Mutating a minibinder against a Leptonema Hpt domain protein

Target, the Hpt domain protein from Leptonema: MSRIRLEVSKELEDIMPLFLDTVSKNISSIHDALQSGDFETVRTLGHRMKGAGGGYGFDRVTELGREIEIAAKESNAARCRSLNEELSQLMANTDIVFVDKPL

Starting minibinder: SKVTREEVKALIKEAIEEFKKLPKSDQVDHLIDYFLDLDEEVDKMDDDELRDLFNETRRVLRWVERLRRKYEREKKKKKRR

Co-folded model of the target and the binder:
Amino acid sequence: MSRIRLEVSKELEDIMPLFLDTVSKNISSIHDALQSGDFETVRTLGHRMKGAGGGYGFDRVTELGREIEIAAKESNAARCRSLNEELSQLMANTDIVFVDKPL
Amino acid sequence: SKVTREEVKALIKEAIEEFKKLPKSDQVDHLIDYFLDLDEEVDKMDDDELRDLFNETRRVLRWVERLRRKYEREKKKKKRR
């Protein structure tokens, strides 16, 4: 996966660690839920991931959250795992750059 | 020290009201939508999720209050010039 540059308003700098922590925790919780076959939890966390992506302007997180939500509704464990791994790789390969623009 | 659903929902509403005091932007609208969605899910959350959301929302509330005051100070400086 190639490096991704995400440009965000400098005003978000103080809470960006909070977003990153939320995504990291959701990735871990999705993994655990899949091990127990808890697709309702996976669906819920996918929906939350979609919302977090939207709120913080990270479109790729939004897209992956939506796809996880859809795959969970179908009880497609293999797809959920693949998407959750892709989300993990996305976060490892994204450079967040704070730019001088208003919120 | 168990966080209640009512405490979380009250804090979310307070944060949303602070967002509404900022200059309008798509980013602000998306943040409001994110917290509105979380508010709808509070009734289904377990204790750990409630604690995490409470902590997240409190930190967001403090940040948006600081940001609002910053913009208000900048607005006053420009008017006095």

Every structure and every effect on binding described here is a computer prediction, not a measurement.

Q: What does Y34L/E49R do to the starting design?

A: The modelled interaction gets much weaker. Y34, on binder helix 2, lies against target G51, A52 and Y56, while leucine only grazes target L18, T22 and R48. On helix 3, E49 forms a salt bridge with target R48, whereas arginine ends up near the similarly charged target K25. Lost packing and repulsion may both contribute.

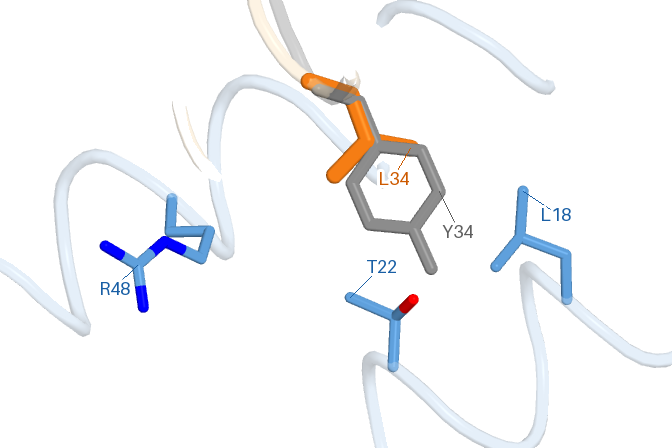
Y34L near target L18, T22 and R48, with the old binder laid onto the new pose, the old side chain gray, the new one orange and target residues blue. The close-ups each come from a single predicted structure, whose polar contacts are dashed; only those that persist from model to model count as bonds in the text.

Q: How does the starting design respond to E41A/M45I?

A: The modelled interaction stays about the same. Alanine on helix 2 gives up E41's salt bridge to target R48, and the loop residue M45 has hardly any contact to lose. Binder E49's bridge to R48 also disappears, suggesting that these charge pairs are dispensable. The starting design is kept.

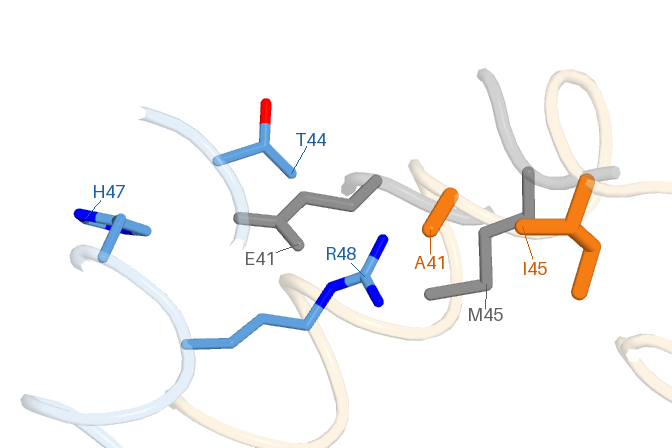
E41A/M45I beside target T44, H47 and R48.

Q: What about V28L/L67E?

A: There is no real change in the modelled interaction, and neither mutation is kept. V28 on helix 2 and L67 on helix 3 both rest against target L103. Their replacements largely let go of it, although E67 still touches target E11. New hydrogen bonds, from binder Q27 to target G54 and binder E56 to target Y56, may compensate.

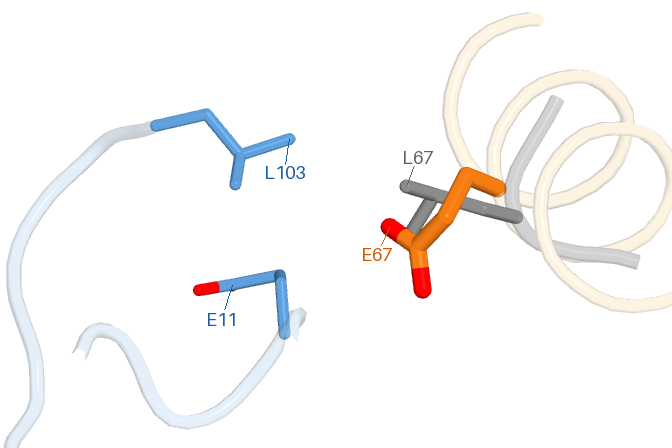
L67E with target E11 and L103.

Q: What follows from L31Q/E41Q, both on helix 2?

A: The modelled interaction gets stronger, making this the best design so far. L31 packs against target G55 and Y56. Glutamine stays against G55 and adds a hydrogen bond to its backbone, which glycine leaves accessible by having no side chain. Q41 trades the salt bridge with target R48 for a hydrogen bond. The new backbone bond is a plausible source of the gain, but neither mutation is tested alone.

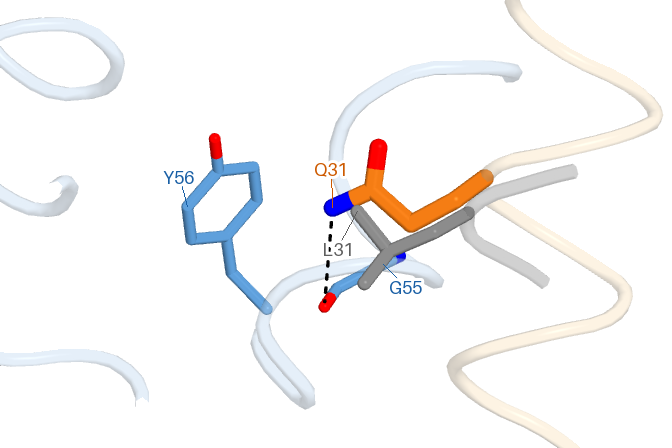
L31Q beside target G55 and Y56.

Q: With L31Q/E41Q in place, what does L22F/Y71D do?

A: It leaves the modelled interaction far weaker. The binder's loop residue L22 only brushes target L103, and phenylalanine finds no lasting contact. On helix 3, aspartate loses Y71's hydrogen bond to the L103 backbone, and binder Q27 also loses its hold on target G55 and L103. A negative charge may be unwelcome near target E11.

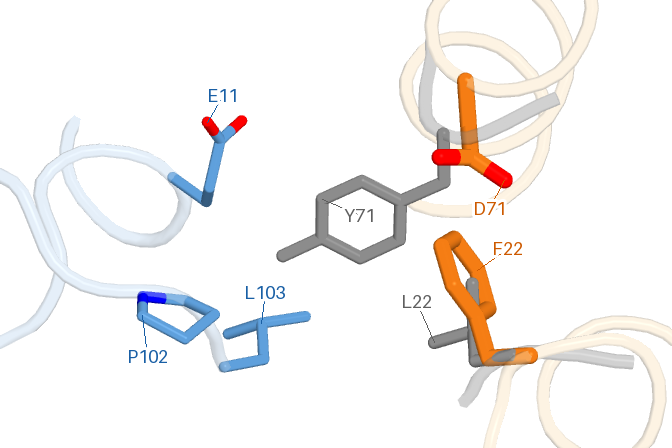
Y71D/L22F with target E11, P102 and L103.

Q: How does Y34E/K70A compare with the best design so far?

A: The modelled interaction is much weaker, and the binder can no longer be placed reliably. The mutations remove Y34's packing on target G51 and A52 and the salt bridge from K70, on helix 3, to target E11. Glutamate probably suits that small, uncharged patch poorly, though there are no dependable new contacts to examine.

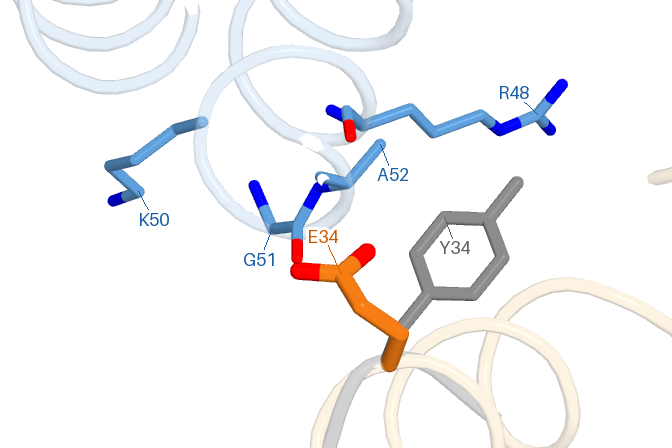
Y34E laid onto the earlier design's pose, with target R48, K50, G51 and A52.

Q: What comes of Q41L/L67K?

A: The modelled interaction weakens sharply. Leucine cannot make Q41's hydrogen bond to target R48 and leans on target H47 instead. K67 gains a salt bridge and a backbone hydrogen bond with target E11, but loses L67's contact with target L103. Binder Q27 and Q31 both lose their bonds to the target G55 backbone, which may outweigh the local gains.

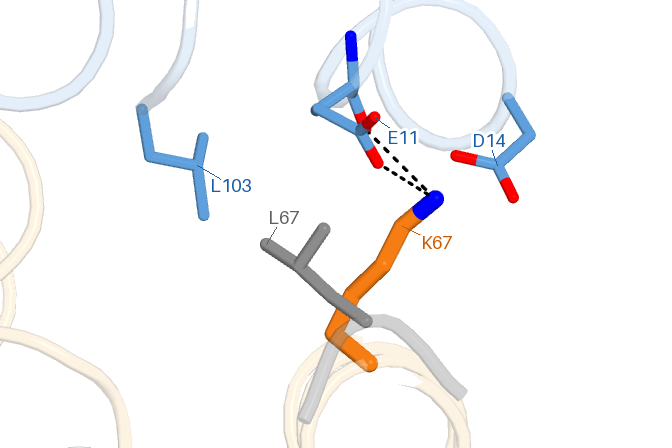
L67K with target E11, D14 and L103.

Q: What happens with E56D/Y71K, both on helix 3?

A: The modelled interaction gets stronger, and both mutations join L31Q/E41Q in the best design so far. The shorter D56 rests on target L18 just as E56 does. K71 exchanges tyrosine's bond to the target L103 backbone for a salt bridge with target E11. Binder K70 gives up its own bridge to E11 and no longer sits near the positive target K10. Better charge placement could explain the gain and would fit the Y71D result, although E56D may contribute.

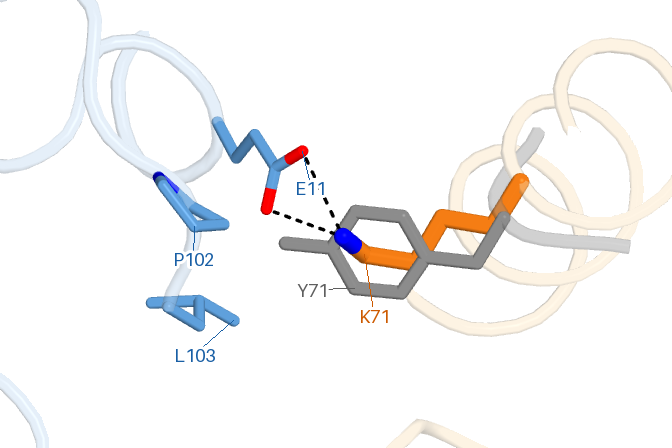
Y71K with target E11, P102 and L103.

Q: Building on those four mutations, what does Y34M/D37N do?

A: The modelled interaction becomes much weaker, with no dependable binding position. Before the change, Y34 covers target G51 and A52, and D37, a turn along helix 2, hydrogen-bonds to target H47. Flexible methionine lacks the flat ring and asparagine lacks the charge, and either difference could matter.

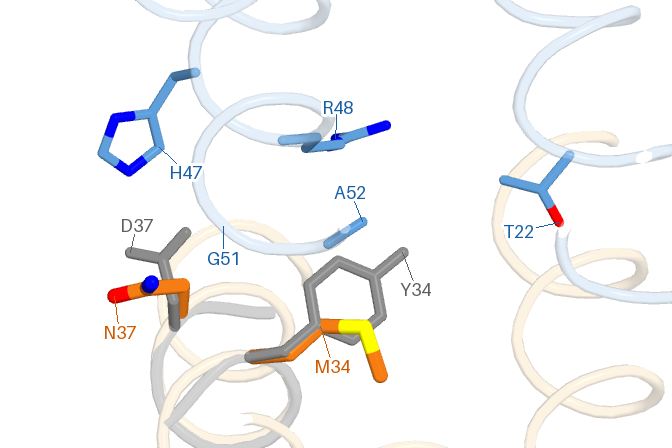
Y34M/D37N laid onto the earlier design's pose, with target T22, H47, R48, G51 and A52.

Q: Where does D37E/L67R lead?

A: To a far weaker modelled interaction. E37 keeps the hydrogen bond to target H47 but not D37's packing against it. R67 touches target E11 as leucine does and adds a bond to its backbone. Elsewhere, binder Q41 stops packing on target R48, and binder V60 on target I15. These modest changes do not clearly explain so large a drop.

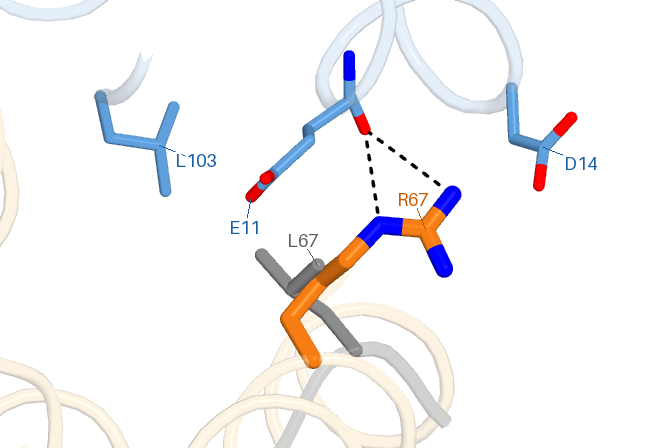
L67R with target E11, D14 and L103.

Q: What is the effect of S25D/L38M?

A: The modelled interaction gets much weaker. S25, in a binder loop, hydrogen-bonds to the target L103 backbone, while aspartate, normally unable to donate such a bond, scarcely reaches L103. On helix 2, M38 lies against target R48 as leucine does. Binder V28, Y34 and D37 also lose contacts with target L103, G51 and H47 respectively, suggesting that the whole helix sits less snugly.

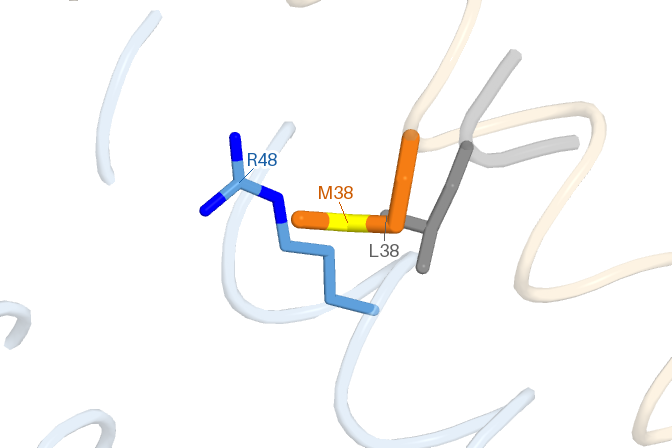
L38M beside target R48.

Q: How does D56G/R59Y fare on helix 3?

A: The modelled interaction gets weaker. Both original residues pack on target L18, and glycine all but abandons it. Y59 keeps L18, reaches target D14 and I15, and hydrogen-bonds to the D14 backbone, while neighbouring binder V60 loses I15. Glycine's tendency to loosen a helix may offset the added contacts.

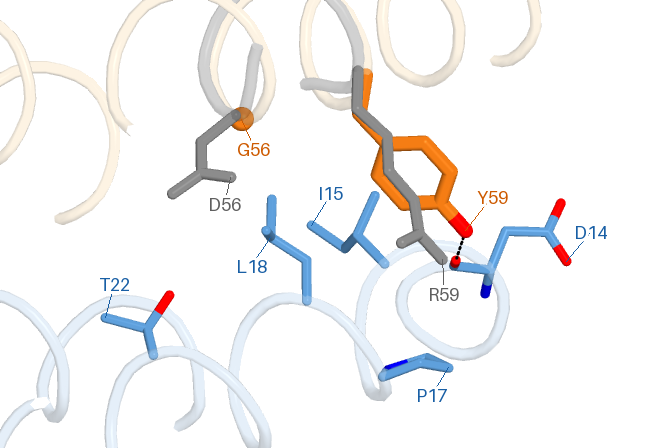
R59Y/D56G with target D14, I15, P17, L18 and T22.

Q: What results from V28I/Y34E on helix 2?

A: The modelled interaction is far weaker, and no trustworthy placement emerges. Isoleucine only slightly enlarges the valine that touches target L103, whereas glutamate replaces the ring over target G51 and A52 with a charge. Y34E has the same result with a different partner mutation, making it the likelier cause.

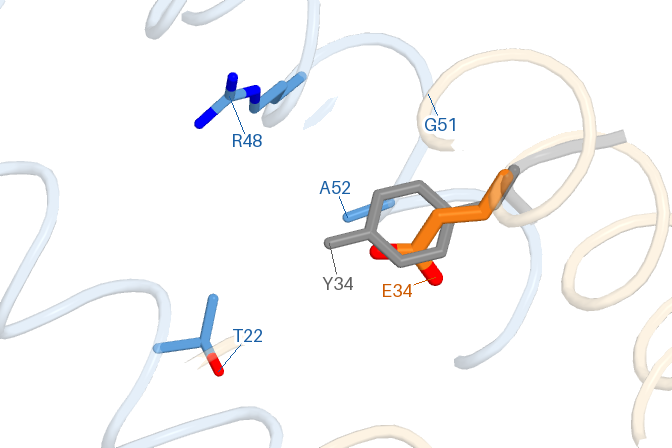
Y34E laid onto the earlier design's pose, with target T22, R48, G51 and A52.

Q: And E49D/V60F on helix 3?

A: This pair makes the modelled interaction much weaker. The shorter D49 loses the salt bridge to target R48, while F60 extends valine's contact with target I15 to L18 as well. Since that bridge vanishes without penalty in the E41A/M45I trial, crowding by the ring is a reasonable suspicion, though the contacts do not establish it.

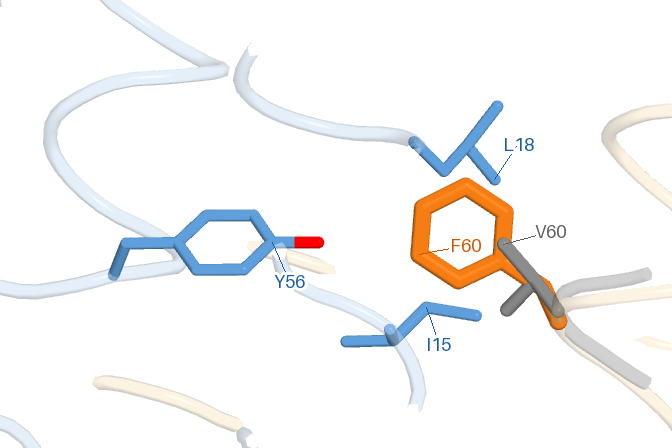
V60F with target I15, L18 and Y56.

Q: What does Y34N/V60W change?

A: The modelled interaction weakens. N34 retains target G51 but loses A52, and W60 spreads beyond target I15 onto L18 and Y56. Binder Q31 loses its hold on target G55, and binder V28 leaves target L103. The bulky tryptophan may displace helix 2, or the smaller asparagine may anchor it less well.

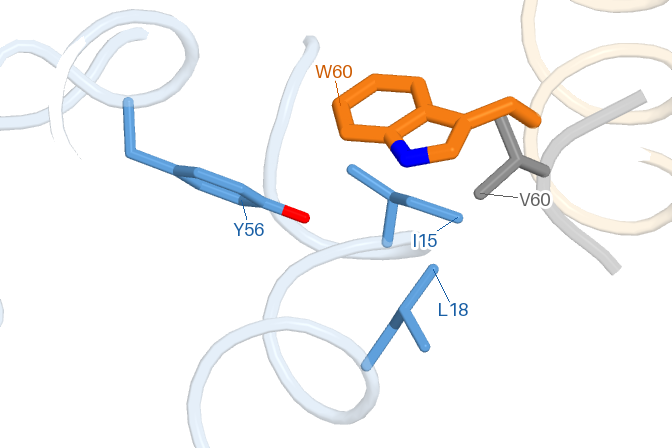
V60W with target I15, L18 and Y56.

Q: How does H30N/Y34L on helix 2 turn out?

A: The modelled interaction is weaker. N30 keeps histidine's packing on target G54 and adds a backbone hydrogen bond, and L34 still meets target G51 and A52. However, binder Q27 no longer packs on target G55, nor binder L38 on target R48. Leucine may cover the shallow patch less well than a flat ring.

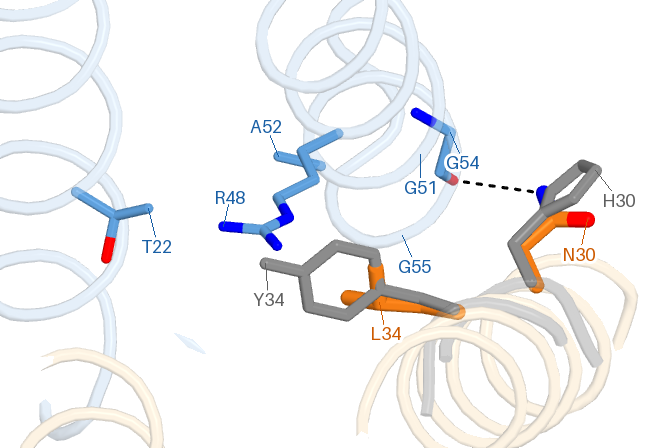
Y34L/H30N with target T22, R48, G51, A52, G54 and G55.

Q: What does S25A/H30F do?

A: The modelled interaction gets far weaker, and the binder's position becomes uncertain. Alanine removes the loop hydroxyl that can bond to the target L103 backbone, and phenylalanine puts a wholly nonpolar ring where histidine meets target G54. Either could be responsible, although the S25D/L38M trial also hints that the serine matters.

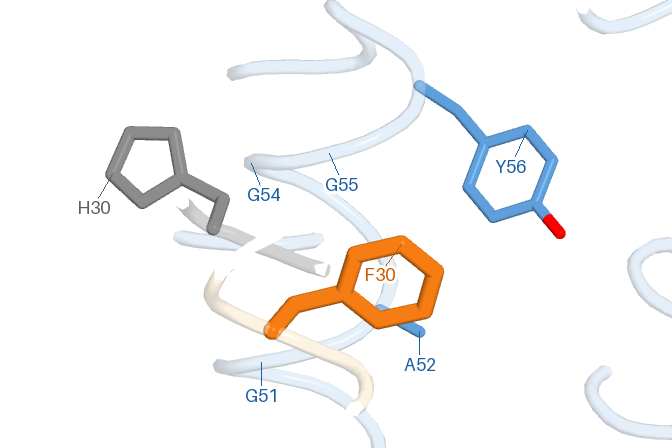
H30F laid near target G51, A52, G54, G55 and Y56.

Q: Which design is best overall?

A: The one carrying L31Q/E41Q/E56D/Y71K. Its modelled interaction is much stronger than the starting design's, and its interface is predicted with confidence.

Final sequence: SKVTREEVKALIKEAIEEFKKLPKSDQVDHQIDYFLDLDEQVDKMDDDELRDLFNDTRRVLRWVERLRRKKEREKKKKKRR

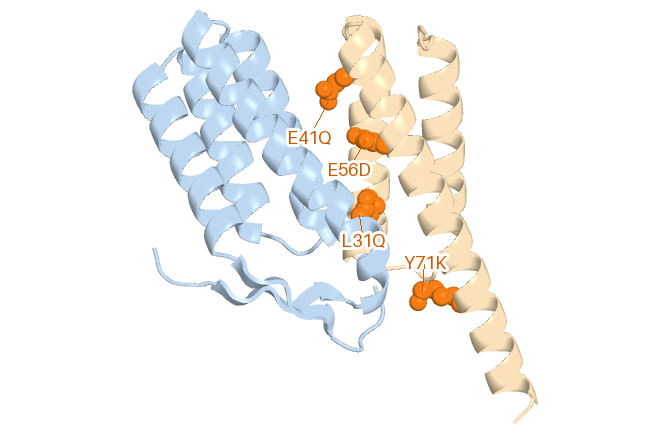
The whole final complex, with the target pale blue, the binder pale orange and the side chains that differ from the start as orange spheres.

Q: What does this target want from a binder?

A: Because mutations come in pairs, preferences at single positions are inferences. On binder helix 2, the predictions favor the flat ring of Y34 over target G51 and A52, and the amides of Q27 and Q31 bonding to the target G55 backbone. Beside them, H30 covers target G54, D37 bonds to target H47, and L38 and the neutral, polar Q41 meet target R48. The loop hydroxyl of S25 and the small hydrophobic V28 hold target L103.

On helix 3, they favor compact V60 against target I15, D56 and R59 against target L18, and a positive K71 facing target E11, with L67 packed beside it. Binder W63, never mutated here, spans target L12, I15 and L103 and bonds to the E11 backbone.

The predictions argue against replacing binder Y34, especially with an acid, and against altering S25, D37 or E49. They also disfavor large rings at 60, long positive side chains at 67 and aspartate at 71. An added local contact is often not enough, particularly when the binder loses its hold on target G55 and L103.